# Designing a nanobody against a Rhodomicrobium head-tail joining protein

Target, the head-tail joining protein from Rhodomicrobium: MWKGLLDDMTAAVRDTFGQAVTYTRAATGEVFDIVAPFDPAYASVEAGGSIPVTITRPVLDIRIADIGGHEPEQDDTALIGERLYRVIDAEASSSGMIKAHLRKV

Starting nanobody, numbered sequentially along the chain: QVQLQESGGGLVQPGGSLRLSCAASGRTSSIIMNSWFRQAPGKEREFVAVAYSIDDYTFYADSVQGRFTVSRDDAKNTVYLQMNSLKPEDTAVYYCAIKLRASLRRPNYYWGQGTQVTVSA

Modelled complex:
């Protein structure tokens, strides 16, 4: 059954390169169990003041098809492990992929 | 498995209040989220509210924000929807749903059978 084999291969690749996420759309309440690359310590440097400040912000790299074919929107939620996150911004990553910038709730 | 039973629906005048209850029974130890949805005649089911078990985080559909409040009583495995300032547009069958942490062996999303709320003069 080619569909089952393809689904198995896709799942294996996601398990190798991502984490299990329960993603929920704030607008619709739809829930998606997905596997996506997660960077909990995406670092940036805040300008200003005498000493630069490193700010970390979690980022989740989401395949749009895995969340119903629409981009991540502000206030969508992601449960990753025992931590709940809220989407605060989204940026293009690659075709069909969007980086969701998260904040702990 | 998990079974959900809604109660508390009924007929109420505009501006009135109702409190819906959703009691969960069965294997409830891994519930991560309790949700409310509603379906008006001839319309698709729509989201109303969600309560996470973690961080006591809740969020609501825009159409009910400020009027409805979701809460949980973990000792009773029950979630509530307090509905205030009811409008005729709130008339629908209200469904509760729960999400369990994902499992390879069992469905992880369950629905109740619904309770009717009618708001009419």
């Amino acid at each position: 059954m080619w569909k089952g084999l393809l689904d198995d291969m896709t799942a294996a690749v996601r398990d190798t390169f991502g984490q299990a996420v329960t993603y929920t759309r704030a607008a619709t309440g739809e829930v998606f169990d997905i596997v996506a690359p997660f960077d909990p310590a995406y670092a940036s440097v805040e300008a200003g003041g005498s000493i630069p400040v490193t700010i970390t912000r979690p980022v989740l790299d989401i395949r749009i098809a895995d969340i119903g074919g629409h981009e991540p929107e502000q206030d969508d939620t992601a449960l990753i492990g025992e931590r709940l996150y809220r989407v605060i911004d989204a940026e293009a990553s690659s075709s069909g992929m969007i980086k969701a910038h998260l904040r702990k709730v | 498995q998990v079974q959900l039973q809604e109660s508390g629906g009924g007929l109420v005048q505009p501006g009135g209040s109702l409190r819906l209850s959703c009691a969960a029974s069965g294997r409830t130890s891994s519930i991560i989220m309790n949700s409310w949805f509603r379906q008006a005649p001839g319309k698709e089911r729509e989201f109303v509210a969600v309560a996470y078990s973690i961080d006591d985080y809740t969020f609501y559909a825009d159409s009910v924000q400020g009027r409805f409040t979701v809460s949980r009583d973990d000792a009773k495995n029950t979630v509530y929807l307090q509905m205030n300032s009811l409008k005729p547009e709130d008339t629908a069958v209200y469904y509760c749903a729960i999400k369990l942490r994902a499992s390879l062996r069992r469905p992880n999303y369950y629905w109740g059978q619904g309770t009717q709320v009618t708001v009419s003069a």

All structures and binding effects here are computed predictions, presumably reasonable guesses, and none was measured.

## The CDR loops on the target's strands

The first design combined Met33Val in CDR1 with Tyr57His in CDR2 and was predicted to bind much more weakly than the starting nanobody. Binder Met33 had rested on target Val31, and Tyr57 on target Leu84 and Val105. Smaller side chains may have covered these hydrophobic residues less well, but the mutant could not be placed reliably.

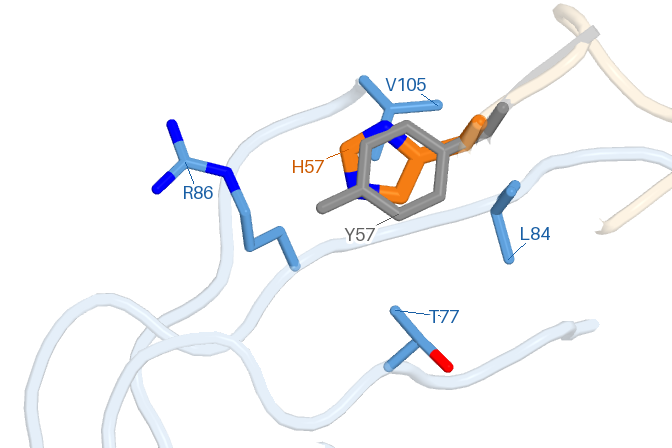
Tyr57His near target Thr77, Leu84 and Val105, with the old side chain gray, the new one orange and target residues blue. Each close-up shows one of several predicted models, with close polar atoms joined by dashes; only those that persist from model to model count as bonds in the text.

Met33His, Tyr52His, Lys99Thr and Arg101Asn, also made in the starting nanobody, gave a far poorer predicted binder with no dependable pose. In CDR3, Lys99 had formed a salt bridge with target Asp33, and Arg101 another with target Glu82. The neutral replacements could keep neither charge pair, which plausibly contributed.

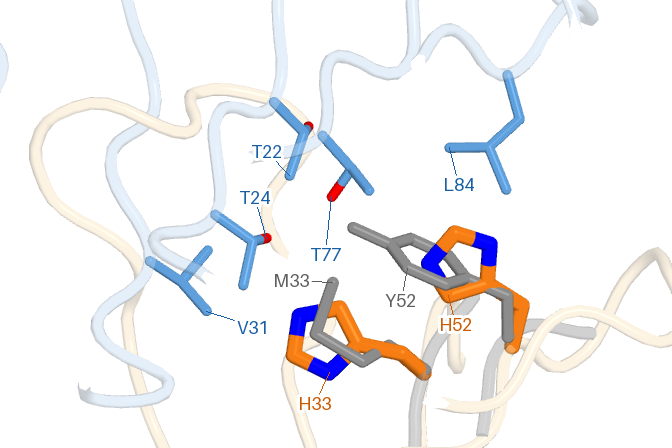
Tyr52His and Met33His near target Thr24, Val31, Thr77 and Leu84.

With Phe59Leu and Ala102Phe, predicted binding was stronger than at the start. In CDR2, Leu59 kept the contact with target Ala26. In CDR3, Ala102 had only grazed target Asp33, whereas the phenylalanine ring lay against both Asp33 and Ala20. The added packing probably outweighed a lost hydrogen bond from binder Tyr52 to target Thr24, although neither mutation was tested alone. Both were carried forward in the best design so far.

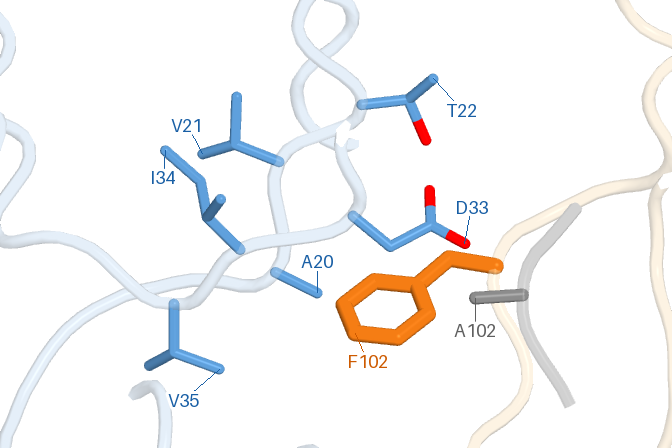
Ala102Phe beside target Ala20, Val21, Asp33 and Ile34.

## Around target Asp33 and Glu82

Adding Asp55Val, Tyr57Ser, Lys99Arg and Asn108Tyr made predicted binding much weaker. Binder Asp55 and Tyr57 had both touched target Val105, while Lys99 and Asn108 had held target Asp33 through a salt bridge and a hydrogen bond. Arginine preserved the positive charge, yet in this company that was not enough to give a clear pose.

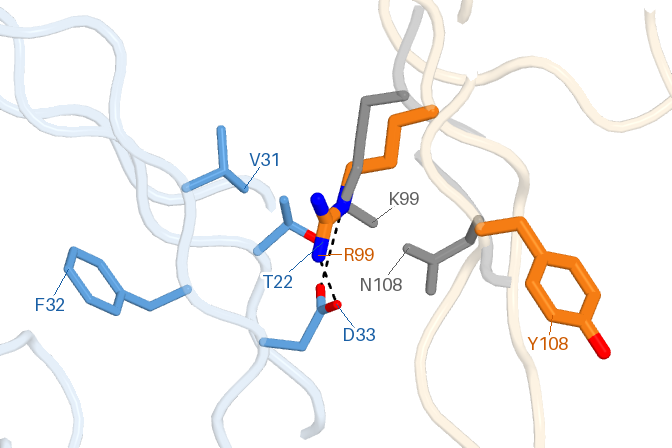
Lys99Arg and Asn108Tyr near target Thr22, Val31 and Asp33.

A design carrying Ile32Thr, Met33His, Lys99Phe and Leu104Ser was predicted to bind far worse than the best design so far, and its placement was uncertain. In CDR1, Ile32 had covered target Thr22 and Leu79, and Met33 target Thr24 and Val31. Making both more polar while removing the lysine's bridge to target Asp33 likely weakened packing and charge pairing together.

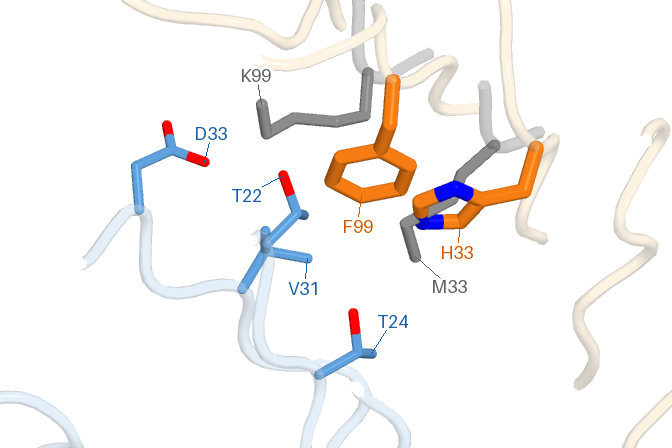
Lys99Phe and Met33His with target Thr22, Thr24, Val31 and Asp33.

Ile54Asn, Arg101Leu, Leu104Glu and Asn108Tyr produced a much poorer predicted binder, without a trustworthy pose. Binder Ile54 had leaned on target Leu84, a poor partner for polar asparagine. Arg101 had engaged target Glu82 and the backbone of Gly81, and leucine offered neither a charge nor a side-chain hydrogen bond donor. Either loss may have mattered.

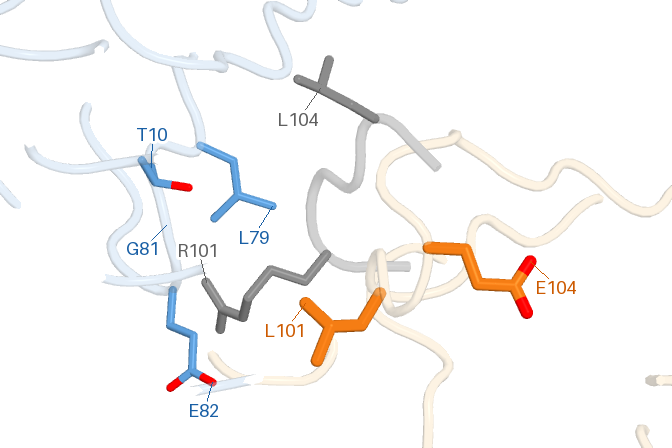
Arg101Leu and Leu104Glu with target Leu79, Gly81 and Glu82.

## The hydrophobic patch at target Leu79 and Leu84

The pair Ile32Leu and Tyr57Ile was predicted to bind much more weakly. The nanobody left target Leu79 and Leu84 for a different pose, in which Leu32 only brushed target Arg57 and Asp89, and binder Ile57 scarcely reached target Ile55. Both replacements were hydrophobic, which suggested that shape mattered too.

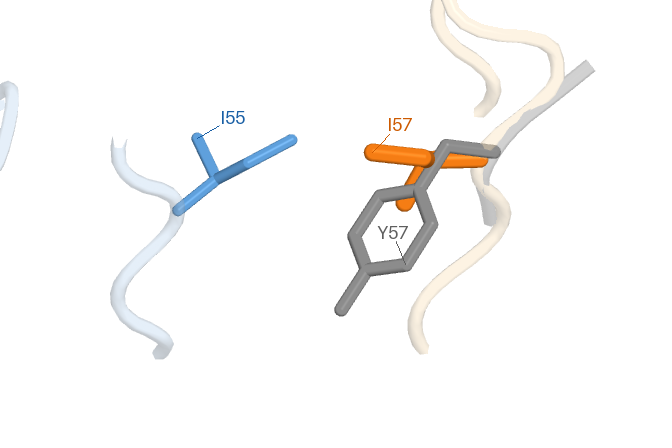
Tyr57Ile with target Ile55.

After Ile54Leu and Arg106Asn, predicted binding was weaker than for the best design so far. Binder residue 54 shifted from target Leu84 to Leu79 and Glu82, while residue 106 made no lasting contact in either form. Elsewhere, binder Phe102 lost target Ala20, so a change in branching may have disturbed the fit some distance away.

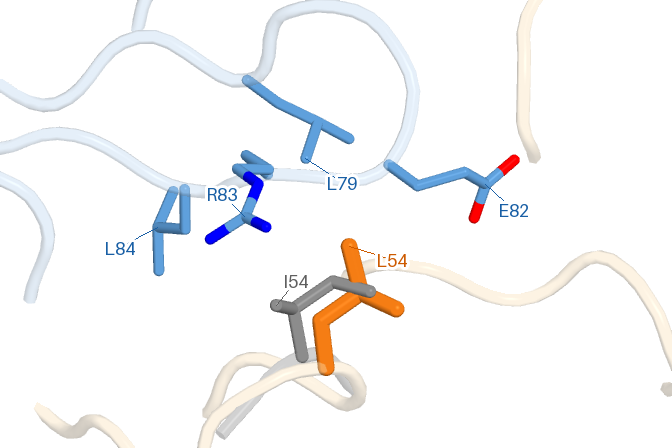
Ile54Leu among target Leu79, Glu82, Arg83 and Leu84.

Tyr52Leu, Ile54Arg, Arg105Trp and Asn108Tyr together were predicted to bind far worse, and no settled pose emerged. Leucine could not reproduce the hydrogen bond from binder Tyr52 to target Thr77, and arginine put a charge where Ile54 had met target Leu84. Both were plausible costs, though inseparable from the two new CDR3 rings.

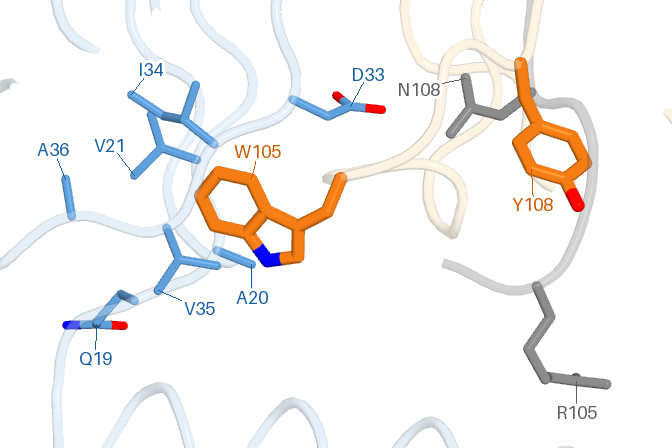
Arg105Trp and Asn108Tyr near target Ala20, Asp33 and Val35.

The combination of Ile32Tyr, Arg101Leu, Phe102Pro and Asn108Lys was a much poorer predicted binder. It removed the charge paired with target Glu82 and the ring lying on target Ala20, and it added bulk where Ile32 had fitted against target Leu79. Proline may also have bent CDR3, but the model was too uncertain to show this.

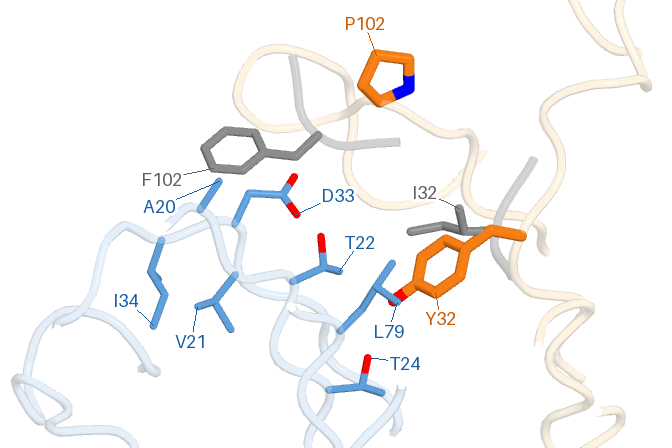
Phe102Pro and Ile32Tyr with target Ala20, Thr22, Asp33 and Leu79.

## CDR2 around target Thr77 and Val105

With Tyr52Phe and Tyr57Lys, predicted binding was much weaker, and the nanobody found no convincing position. Phe52 lacked the hydroxyl for a hydrogen bond to target Thr77, and Lys57 replaced the ring over target Leu84 and Val105 with a flexible, charged chain. That nonpolar surface probably suited lysine poorly.

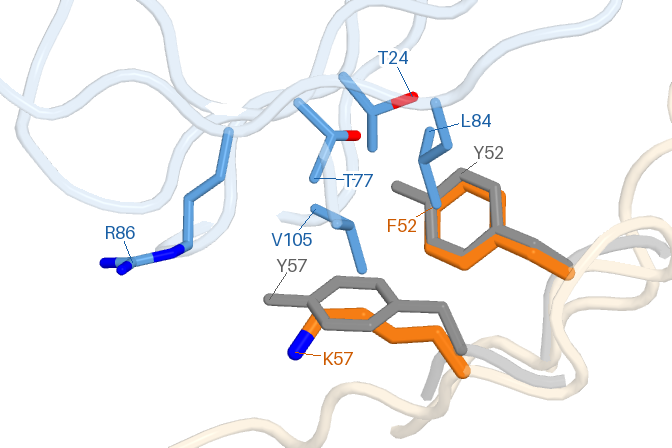
Tyr57Lys and Tyr52Phe near target Thr77, Leu84, Arg86 and Val105.

Tyr52Gly, Tyr57Trp, Arg101Trp and Leu104Ile gave a design predicted to bind worse, in a different pose. Gly52 made no steady contact, Trp57 settled on target Val53 and Ile55, and Trp101 lay against target Glu73, Gln74, Val87, Ile88 and Asp89. The large rings found other surfaces, which apparently did not compensate for the original site.

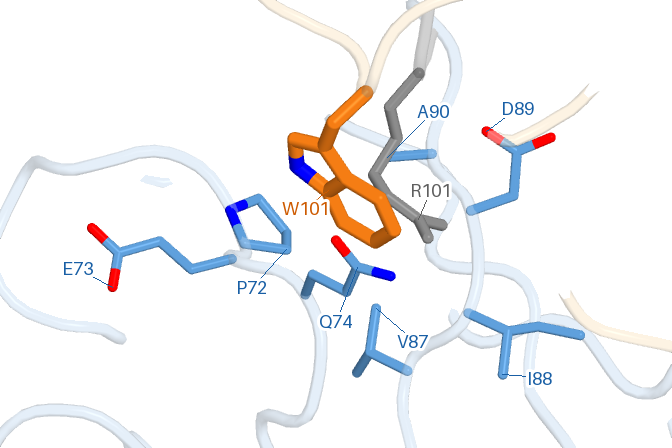
Arg101Trp with target Glu73, Gln74, Val87, Ile88 and Asp89.

Tyr57Phe and Phe102Tyr, which removed one hydroxyl and added another, made a poorer predicted binder. Phe57 still covered target Leu84 and Val105 and also reached Thr77, but Tyr102 lost target Ala20. The contact of binder Asp55 with target Val105 disappeared, as did the hydrogen bond from Asn108 to target Asp33. Even these small mutations seemed to alter how the loops sat.

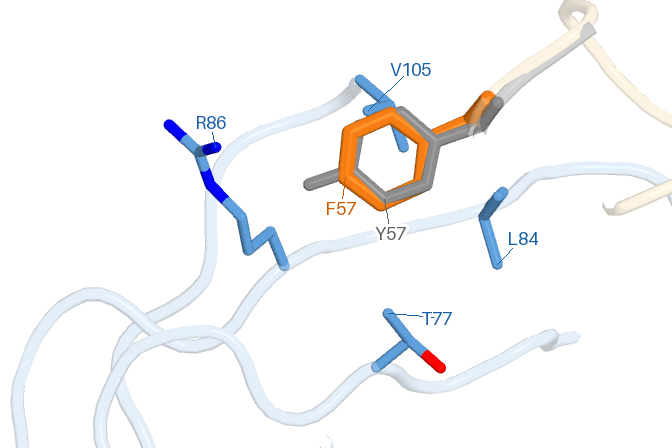
Tyr57Phe beside target Thr77, Leu84 and Val105.

The design with Tyr52His, Tyr57Phe, Arg106Gln and Tyr109Met was predicted to bind more weakly. His52 stayed against target Thr77 and Leu84 without the tyrosine's hydrogen bond, and Met109 gave up a faint contact with target Val31. Phe57 kept its packing, but binder Asp55 again lost target Val105, hinting that the Tyr57 hydroxyl helped position CDR2.

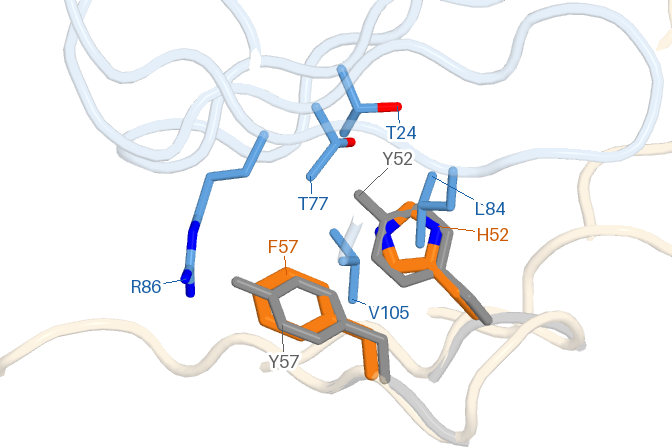
Tyr57Phe and Tyr52His near target Thr24, Thr77, Leu84 and Val105.

## CDR2 and CDR3 across the site

Predicted binding was far weaker with Ile54Val, Tyr57Val, Lys99Ala and Phe102Arg. The valines offered less surface to target Leu84, alanine could not pair with target Asp33, and arginine replaced the ring on target Ala20. With no reliable pose, the individual costs remained unclear.

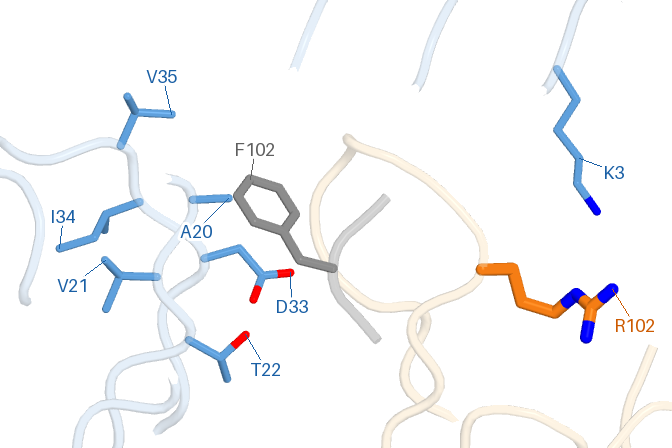
Phe102Arg near target Ala20, Val21, Asp33 and Ile34.

Tyr52Pro with Asn108Asp yielded a much poorer predicted binder whose position was unresolved. Proline removed the aromatic ring from target Thr77 and Leu84 and may have distorted CDR2. Aspartate put a negative charge where Asn108 had hydrogen-bonded to target Asp33, so repulsion was another likely cost.

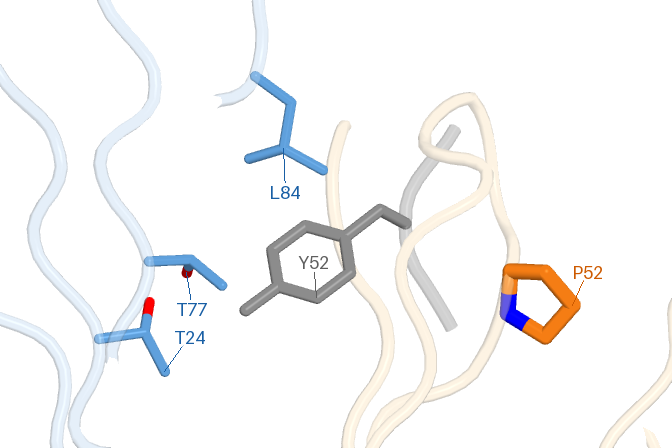
Tyr52Pro with target Thr24, Thr77 and Leu84.

Tyr52His, Asp55Gly, Leu59Phe and Ser103Gln gave a design predicted to bind more tightly, and it became the best design so far. The restored Phe59 touched target Asp75 as well as Ala26. Gln103 made a backbone hydrogen bond to target Asp33, where serine had made no lasting contact. His52 stayed on target Thr77 and Leu84 without a hydrogen bond, and Gly55 let go of target Val105.

Unchanged binder residues adjusted too. Ile54 gained target Arg83, Phe102 gained target Val21, and Tyr109 hydrogen-bonded to the backbone of target Gly29, while Arg101 and Asn108 lost their hydrogen bonds to target Gly81 and Asp33. The benefit may have come from this general resettling, and no single mutation could be credited.

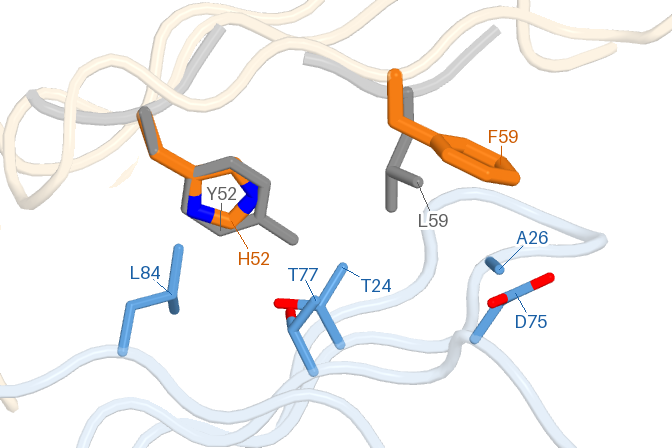
Tyr52His and Leu59Phe with target Ala26, Asp75, Thr77 and Leu84.

On this new background, Ile54Trp and Asn108Tyr made predicted binding much weaker and left no credible pose. Binder Ile54 had nestled among target Leu79, Glu82 and Arg83, where tryptophan was perhaps too bulky. Asn108 had only skimmed target Val31, so its contacts explained little.

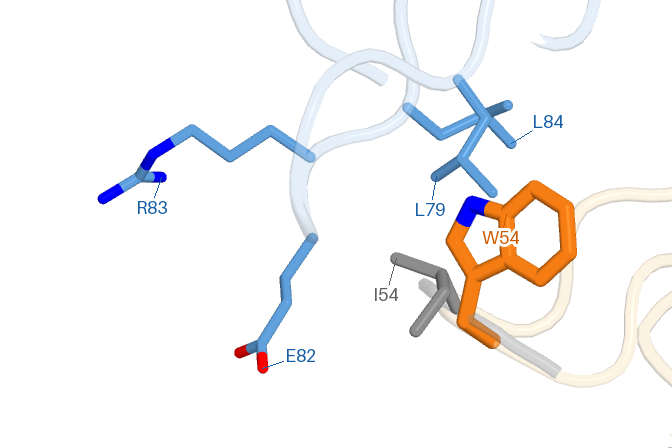
Ile54Trp among target Leu79, Glu82, Arg83 and Leu84.

## The whole interface

The best design overall differed from the start by Tyr52His, Asp55Gly, Ala102Phe and Ser103Gln, with position 59 back at phenylalanine. It was a better predicted binder than the starting nanobody, and its interface was modelled with moderate confidence.

Final nanobody: QVQLQESGGGLVQPGGSLRLSCAASGRTSSIIMNSWFRQAPGKEREFVAVAHSIGDYTFYADSVQGRFTVSRDDAKNTVYLQMNSLKPEDTAVYYCAIKLRFQLRRPNYYWGQGTQVTVSA

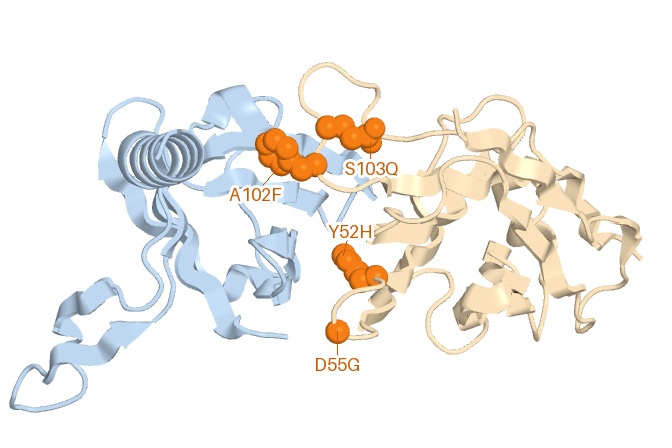
The final complex, with the target pale blue, the binder pale orange and side chains that differ from the start as orange spheres.

The predictions favored a binder that combined hydrophobic packing with matched charges. Branched aliphatic side chains, Ile32 and Ile54, suited target Leu79, and Met33 lay on target Thr24. Rings covered much of the rest: histidine or tyrosine at 52 on target Thr77 and Leu84, Tyr57 on target Leu84 and Val105, Phe59 on target Ala26 and Asp75, and Phe102 on target Ala20, Val21, Asp33 and Ile34. Framework Phe37 and Phe47, never varied, joined Tyr109 around target Gly29. Positively charged Lys99 and Arg101 paired with target Asp33 and Glu82.

Binder positions 52, 55, 59 and 103 accepted some change. The predictions disfavored designs that removed either positive charge, exchanged Phe102, or replaced Ile32, Met33, Ile54, Tyr57 or Asn108, even with similar residues. Because mutations always came in groups, these cautions apply most firmly to the combinations tried.